# Side-chain substitutions in a nanobody against a bacterial HAD superfamily hydrolase

Target hydrolase: MAVKLIAVDMDGTFLNQHGDYNRPRFAQQYAELQSRGIKFVVASGNQYYQLKTFFDELDKDIAYVAENGAYVVDKQQQIYCGQMPQEQITRVLDFISQIDYLQVVVCGRNGAYMLNSFGDAFFKKMSRYYFRLNRISDYGQIDDVIFKFALEMSQDHLPQLMADVQQALGDIVTPVSSGHGSVDLIIPGNHKANGLKRIQAIYGVEDAEVMAFGDGGNDLEMLKSAGYGFAMQNGQPAVFTHAKYRAGLNSEEAVLQVIDDCLEGRGVFAG

Starting nanobody: EVQLVESGGGVVQPGGSLRLSCVASRITVSSTMMAWYRQTPGNQRDWLATIHHDGSTSYADSVKGRFTVSRDNAKNTVYLQMNSLRPEDTALYYCRDIITGYWGQGTLVTVSS

Backbone model:
Amino acid sequence: MAVKLIAVDMDGTFLNQHGDYNRPRFAQQYAELQSRGIKFVVASGNQYYQLKTFFDELDKDIAYVAENGAYVVDKQQQIYCGQMPQEQITRVLDFISQIDYLQVVVCGRNGAYMLNSFGDAFFKKMSRYYFRLNRISDYGQIDDVIFKFALEMSQDHLPQLMADVQQALGDIVTPVSSGHGSVDLIIPGNHKANGLKRIQAIYGVEDAEVMAFGDGGNDLEMLKSAGYGFAMQNGQPAVFTHAKYRAGLNSEEAVLQVIDDCLEGRGVFAG
Amino acid sequence: EVQLVESGGGVVQPGGSLRLSCVASRITVSSTMMAWYRQTPGNQRDWLATIHHDGSTSYADSVKGRFTVSRDNAKNTVYLQMNSLRPEDTALYYCRDIITGYWGQGTLVTVSS
């Protein structure tokens, strides 16, 4: 089956260990992808406003499945934005306010929000991931569409938090670990794969025509549904059982190498 | 190394205005998150305002509506326009590159009759 859409995770996948990618190499590949009508999609847990800064002039042409599928943008136009009902937001905020070891980012369409009382160190830490991050005095100041909560804690608390979230909030959110004492609370049913299907529908692309790359637990659905799902060599064990194919290391530009193989009809793309 | 140099501080009467400047070198102000803080003696530095990578802004409640953060990318400079100044605004004012953590040396603002 011909590849018509390429979806890449960013951290640990498209980005190397320095948080960047080979921009001249990709610019040349992208020109060839564009000439063949192959759609390029970023599929990430990260904030749309952070993701778009990696792509300069390409930003106007590509699509983003941001915030683990909660916010989908194509050619700089919103395709989908998840919205938690206010009653559910209140339940989540009530739950997290009872837990003194949590620091929290509330994720919305127009930006992200943190309590000023969490302090400057948390602000600096989270500003690396949230390029629109607003400091607020209380959650009542938020006037935005809310679709995700990012919870930060000492890694020691992670098992207990996951159990507590499932028991108290399992009917209204799905907890997703992003590693290193981080848990996202997302709208149930949102994930990279169903965000990607929204882009597929626009361009008439079937799952068999999708090439996808990932390294983590939030990539599993996307890797399984793609006709050419590639697990990164540096990925978590679970990706190797959900993806049909394997790529090399992110530190060695493995995504760009597989894209070259696709364009040249080599390896799994032969014949 | 990043260098941030604040200027524009001085003495002003209550109700007056000042514009602070923060000239940056070895970073590009539009490629980072820049913020203004202030500090009174014996206290920690308080966050006042942020200008994000894309130019969007946010403000602490104590200054919202009175202070405006902006930048001039051609001059690699961030500004804090301070209006309707009050005696409690008297402080040493700092700019900061949030991503690197570097601080300027500060500029003193005194609001008194």

The site combined a helical surface on the target (Asp120, Phe123, Lys124, Ser127), a loop bearing Phe131, and a strand from Arg132 to Arg135. The nanobody's CDR3 faced the helical surface, CDR2 lay along the strand, and CDR1 reached Phe123 and Phe131.

All structures and binding effects described here were computed, not measured. Numbering runs sequentially along each chain, without an antibody scheme. Each mutant was compared with the parent sequence, meaning the best design up to that point.

## 1. Mutant p.Asp54Asn

The p.Asp54Asn substitution gave a large predicted loss. Asp54 in CDR2 had formed a salt bridge with target Arg132, and its neutral replacement left the nanobody without a reliable pose. Asparagine is similar in size, so the missing charge was the likely cause.

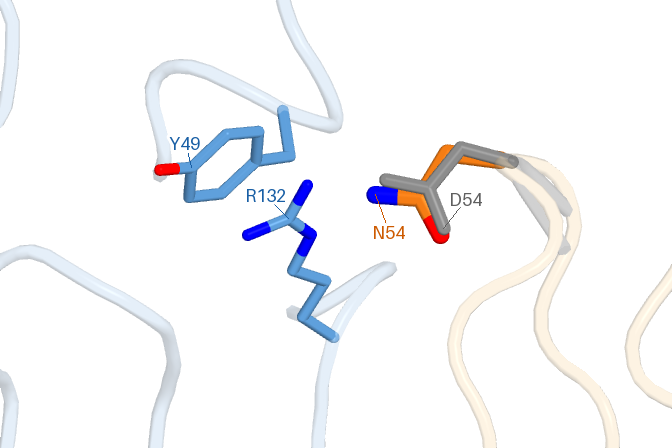
The p.Asp54Asn mutant overlaid on the parent pose, with the old side chain gray, the new one orange, and target Tyr49 and Arg132 blue. Each close-up shows one of several predicted models, with close polar atoms joined by dashes; the text follows the consensus of the predictions, so the two can differ.

## 2. Mutant p.Ile98Ser

The calculation strongly disfavored p.Ile98Ser. Ile98 in CDR3 had rested against target Phe123 and Lys124. No dependable complex emerged with serine, which was probably too small and polar to cover an aromatic ring and the hydrocarbon stem of a lysine.

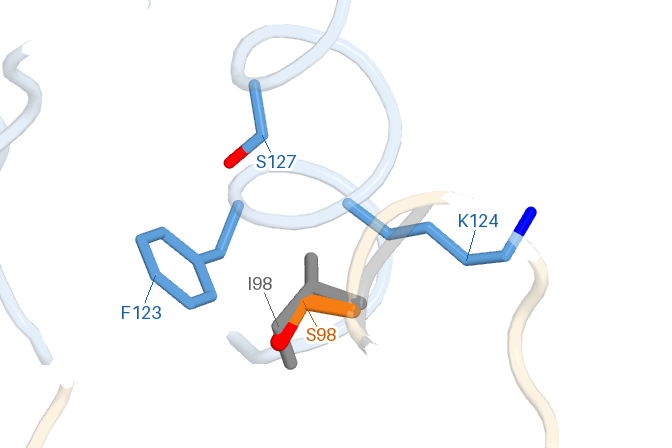
The p.Ile98Ser mutant overlaid on the parent pose near target Phe123, Lys124 and Ser127.

## 3. Mutant p.Met33Ala + p.His52Lys + p.Ser58Thr

Predicted affinity fell sharply with p.Met33Ala + p.His52Lys + p.Ser58Thr. Met33 in CDR1 had nestled against target Phe123, Ser127 and Phe131. In CDR2, His52 had touched target Phe131 and Arg132 and hydrogen-bonded to the Leu133 backbone, while Ser58 met target Asn134. The mutant's placement was uncertain, and no single substitution could be blamed.

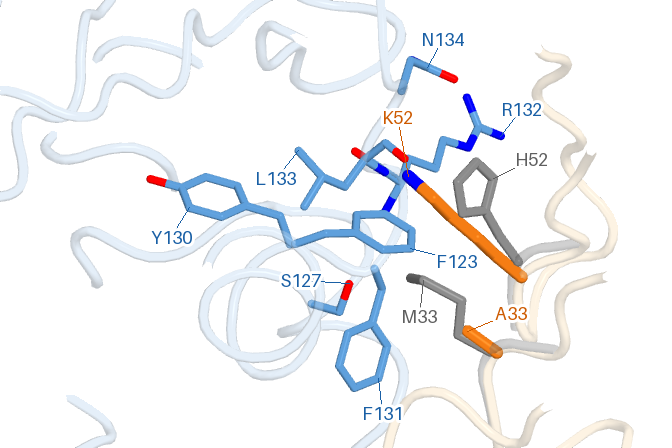
The p.Met33Ala and p.His52Lys substitutions overlaid on the parent pose near target Phe123, Ser127 and Tyr130 through Asn134.

## 4. Mutant p.Arg96Leu

The p.Arg96Leu mutant was predicted to bind much more weakly. Arg96 in CDR3 had made a salt bridge with target Asp120, and no convincing pose was found with leucine. Removing a polar contact without a useful replacement may have been responsible, though this did not show that the charge was indispensable.

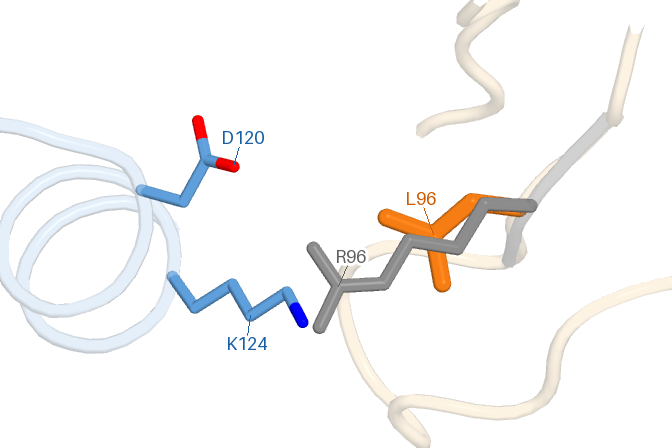
The p.Arg96Leu substitution beside target Asp120 and Lys124.

## 5. Mutant p.Met33Gly + p.Ile99Phe + p.Thr100Arg

A large predicted loss followed p.Met33Gly + p.Ile99Phe + p.Thr100Arg. Glycine removed the CDR1 side chain that had covered target Phe123 and Phe131. In CDR3, Ile99 had contacted target Ser127 and made a backbone hydrogen bond to Arg128, while Thr100 had only grazed target Lys124. Lost packing or repulsion between the new arginine and that lysine might have contributed, but the pose was too uncertain to tell.

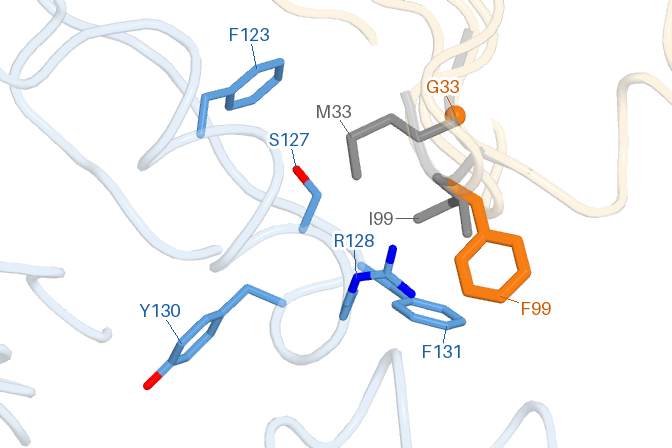
The p.Met33Gly and p.Ile99Phe substitutions overlaid on the parent pose near target Phe123, Ser127, Arg128, Tyr130 and Phe131.

## 6. Mutant p.Met33Phe + p.His52Arg + p.Ile99Leu

The combination p.Met33Phe + p.His52Arg + p.Ile99Leu was heavily disfavored by the calculation. It yielded no trustworthy complex. A rigid ring may have fitted poorly where flexible Met33 had lain, and Arg52 would have brought positive charge close to target Arg132. Neither effect could be separated from reshaping Ile99 beside target Ser127.

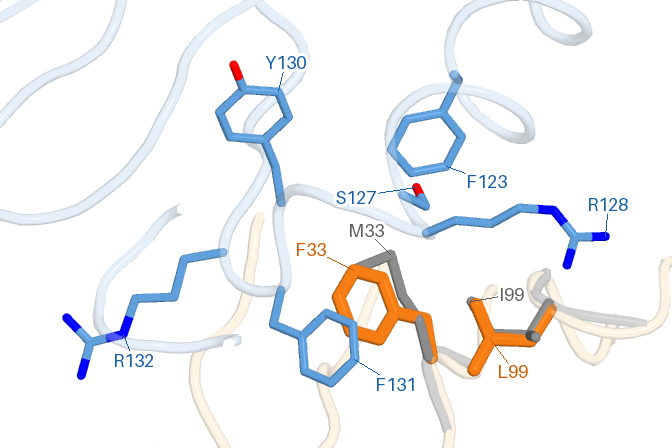
The p.Met33Phe and p.Ile99Leu substitutions overlaid on the parent pose near target Phe123, Ser127, Arg128 and Tyr130 through Arg132.

## 7. Mutant p.Tyr59Phe

With p.Tyr59Phe, predicted affinity dropped steeply. Tyr59 in CDR2 had only brushed target Arg135, yet removing its hydroxyl left no reliable pose. The contacts did not explain this result.

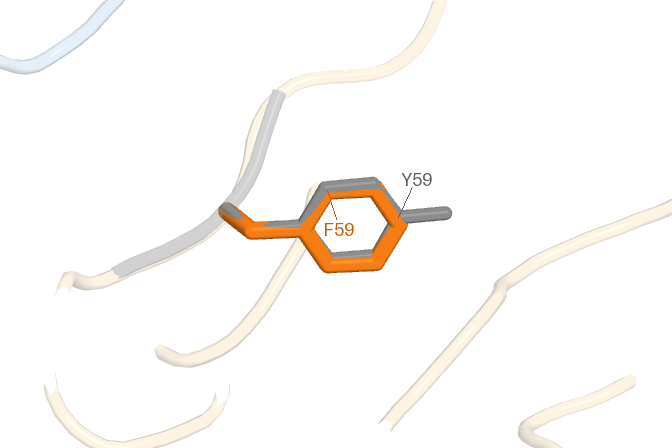
The p.Tyr59Phe mutant overlaid on the parent pose, with no target residue close enough to draw.

## 8. Mutant p.Ile99Val

The calculation predicted far weaker binding for p.Ile99Val, and the mutant could not be placed with confidence. Valine could in principle have kept the backbone hydrogen bond to target Arg128, so reduced side-chain reach toward target Ser127 was a plausible explanation. The parent sequence was still the starting nanobody.

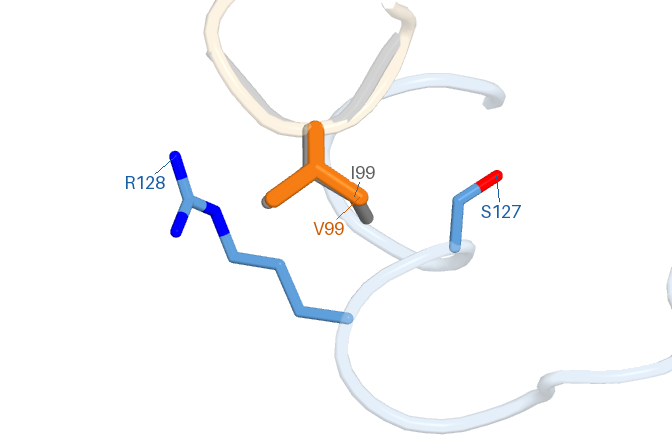
The p.Ile99Val mutant overlaid on the parent pose near target Ser127 and Arg128.

## 9. Mutant p.Ser56Pro + p.Arg96Trp + p.Ile99Phe

Together, p.Ser56Pro + p.Arg96Trp + p.Ile99Phe produced a predicted gain. In CDR2, Pro56 leaned against target Arg132, which serine had scarcely reached. Trp96 exchanged the salt bridge to target Asp120 for packing against Phe123 and Lys124. Phe99 gave up the backbone bond to target Arg128 but stayed against Ser127 and extended to Phe131.

Elsewhere, framework Tyr37 gained a hydrogen bond to target Arg135. The nanobody's Ser58 lost contact with target Asn134, and its Asp54 stopped packing against target Arg132 while keeping the salt bridge.

Added nonpolar contact probably outweighed these losses, although no substitution earned individual credit, and Phe99 had also appeared in the disfavored mutant 5. All three were carried forward in the new parent sequence.

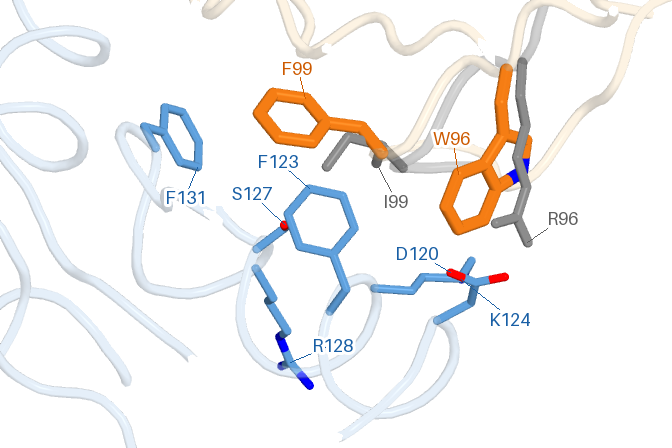
The p.Arg96Trp and p.Ile99Phe substitutions among target Asp120, Phe123, Lys124, Ser127, Arg128 and Phe131.

## 10. Mutant p.Asp54Ser

Predicted affinity fell a long way with p.Asp54Ser. The salt bridge to target Arg132 disappeared, Ser54 found no steady partner, and the nanobody adopted a different pose. Together with the asparagine result, this suggested that negative charge here helped anchor CDR2.

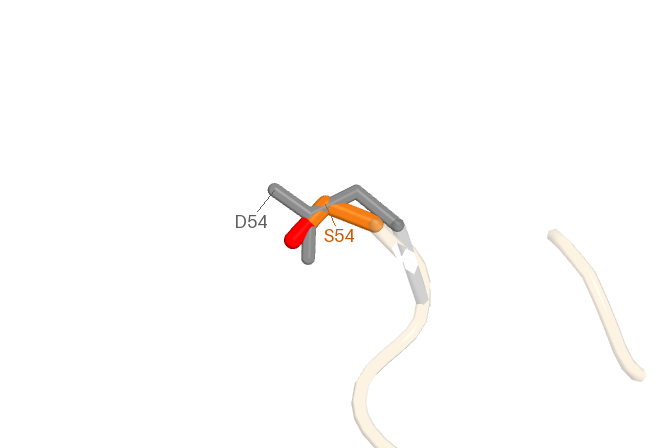
The p.Asp54Ser substitution with the parent overlaid on the new pose and no target residue close enough to draw.

## 11. Mutant p.Gly101Asn

The p.Gly101Asn substitution brought a large predicted loss. Gly101 in CDR3 had hardly touched target Lys124, whereas asparagine pressed against it. The nanobody's Ile98 gained contact with target Ser127, but its Phe99 lost both Ser127 and Phe131. Adding a side chain may have rearranged the loop at the expense of more valuable packing.

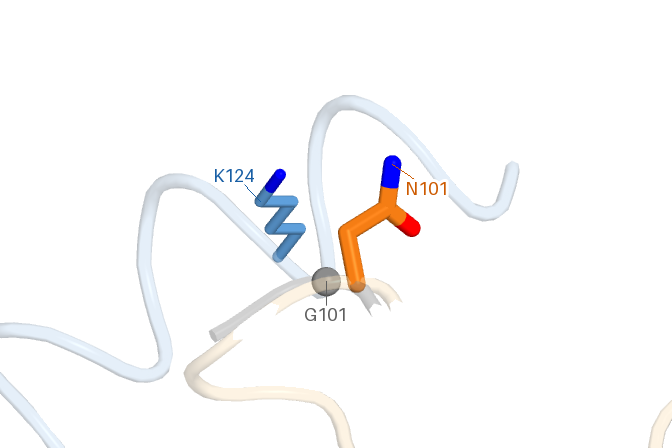
The p.Gly101Asn substitution beside target Lys124.

## 12. Mutant p.His52Phe + p.His53Tyr + p.Ile98Phe

The p.His52Phe + p.His53Tyr + p.Ile98Phe mutant was predicted to bind far more weakly. Phe52 lay along target Arg132, Leu133 and Asn134 but could not make histidine's hydrogen bond to the Leu133 backbone. The nanobody's Tyr53 retained contact with target Thr53 and Phe131, and added packing and a hydrogen bond to the backbone at target Tyr49.

In CDR3, Phe98 met target Ser127 and Arg128 instead of Phe123, and Phe99 again lost target Ser127 and Phe131. The new contacts apparently did not repay those displaced, though the substitutions were not tested separately.

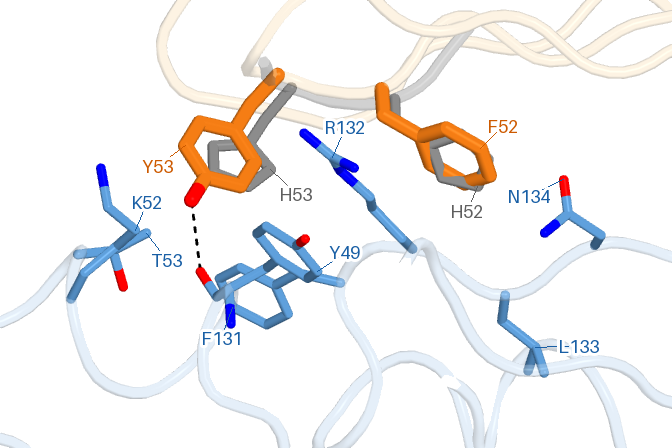
The p.His52Phe and p.His53Tyr substitutions near target Tyr49, Lys52, Thr53 and Phe131 through Asn134.

## 13. Mutant p.His52Lys

On its own, p.His52Lys was strongly disfavored by the calculation. His52 had lain against target Arg132 and bonded to the Leu133 backbone, while lysine gave no credible pose. Every mutant replacing this histidine had fared poorly, suggesting that the strand suited a compact ring able to hydrogen-bond. Lysine may also have been repelled by target Arg132.

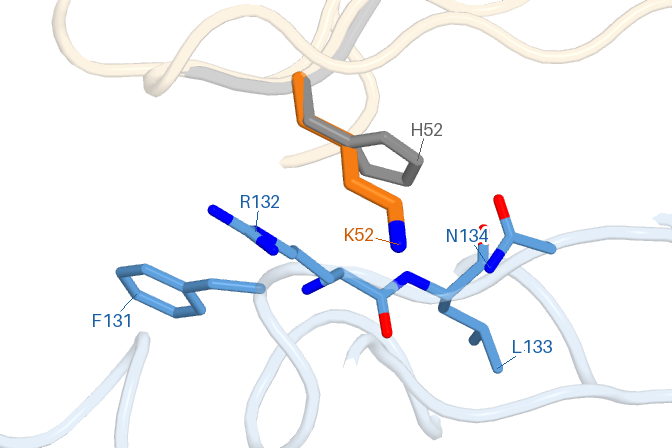
The p.His52Lys mutant overlaid on the parent pose near target Phe131 through Asn134.

## 14. Mutant p.Trp96Asn

Predicted affinity rose with p.Trp96Asn. Tryptophan's packing against target Phe123 and Lys124 gave way to a hydrogen bond from Asn96 to Lys124. The nanobody's Ser58 regained target Asn134, while its Tyr37 lost the hydrogen bond to target Arg135.

Position 96 therefore needed neither positive charge nor bulk in this background. A small amide plausibly suited the charged surroundings, offering a polar contact that leucine could not. The substitution was kept.

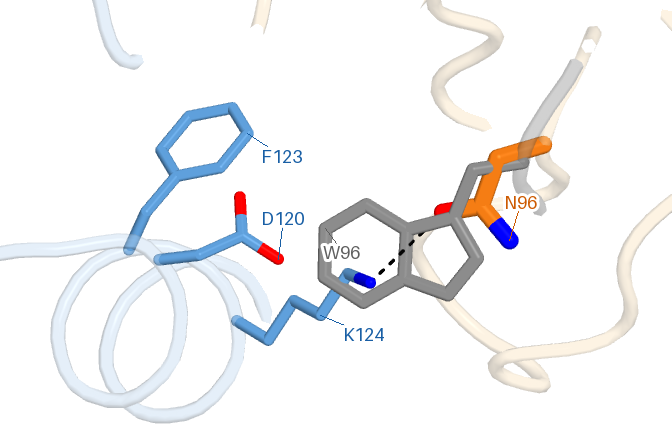
The p.Trp96Asn substitution beside target Asp120, Phe123 and Lys124.

## What the predictions favored

Mutant 14 was the best design overall, differing from the start by p.Ser56Pro + p.Arg96Asn + p.Ile99Phe. It had a confidently modelled interface and was predicted to bind much more tightly than the starting nanobody.

Final nanobody: EVQLVESGGGVVQPGGSLRLSCVASRITVSSTMMAWYRQTPGNQRDWLATIHHDGPTSYADSVKGRFTVSRDNAKNTVYLQMNSLRPEDTALYYCNDIFTGYWGQGTLVTVSS

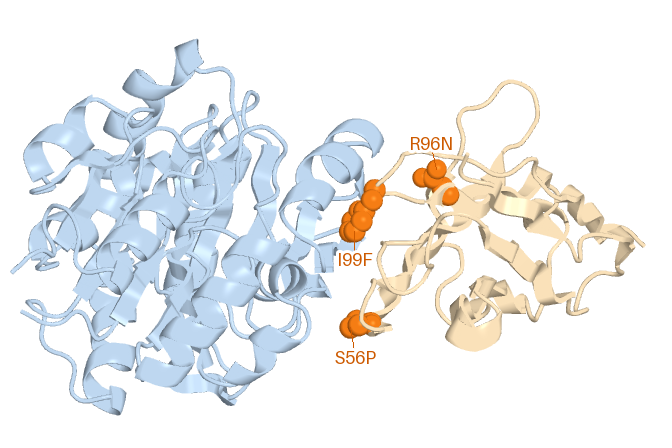
The whole final complex, with the target pale blue, the nanobody pale orange, and side chains that differ from the start as orange spheres.

Along the target's strand, the predictions favored a negative charge at binder position 54 for Arg132, and histidine at binder position 52 for the Leu133 backbone. Across target Phe123 and Phe131, they favored hydrophobic cover from the binder's Met33, Ile98 and Phe99. Beside target Lys124, they preferred a small hydrogen-bonding asparagine at binder position 96 to tryptophan. The binder's Pro56 and Phe99 were supported only as part of a combination.

Framework contacts completed the interface but were never varied: Tyr37 with target Asp120, Trp47 with target Arg135, and Asp61 with target Ser137 and Gln141.

The predictions argued against neutralizing the binder's Asp54, placing lysine at its position 52, shrinking its hydrophobic residues at 98 or 99, or removing its Tyr59 hydroxyl. They also disfavored added CDR3 bulk that drew Phe99 away from target Phe131, even when new contacts formed nearby.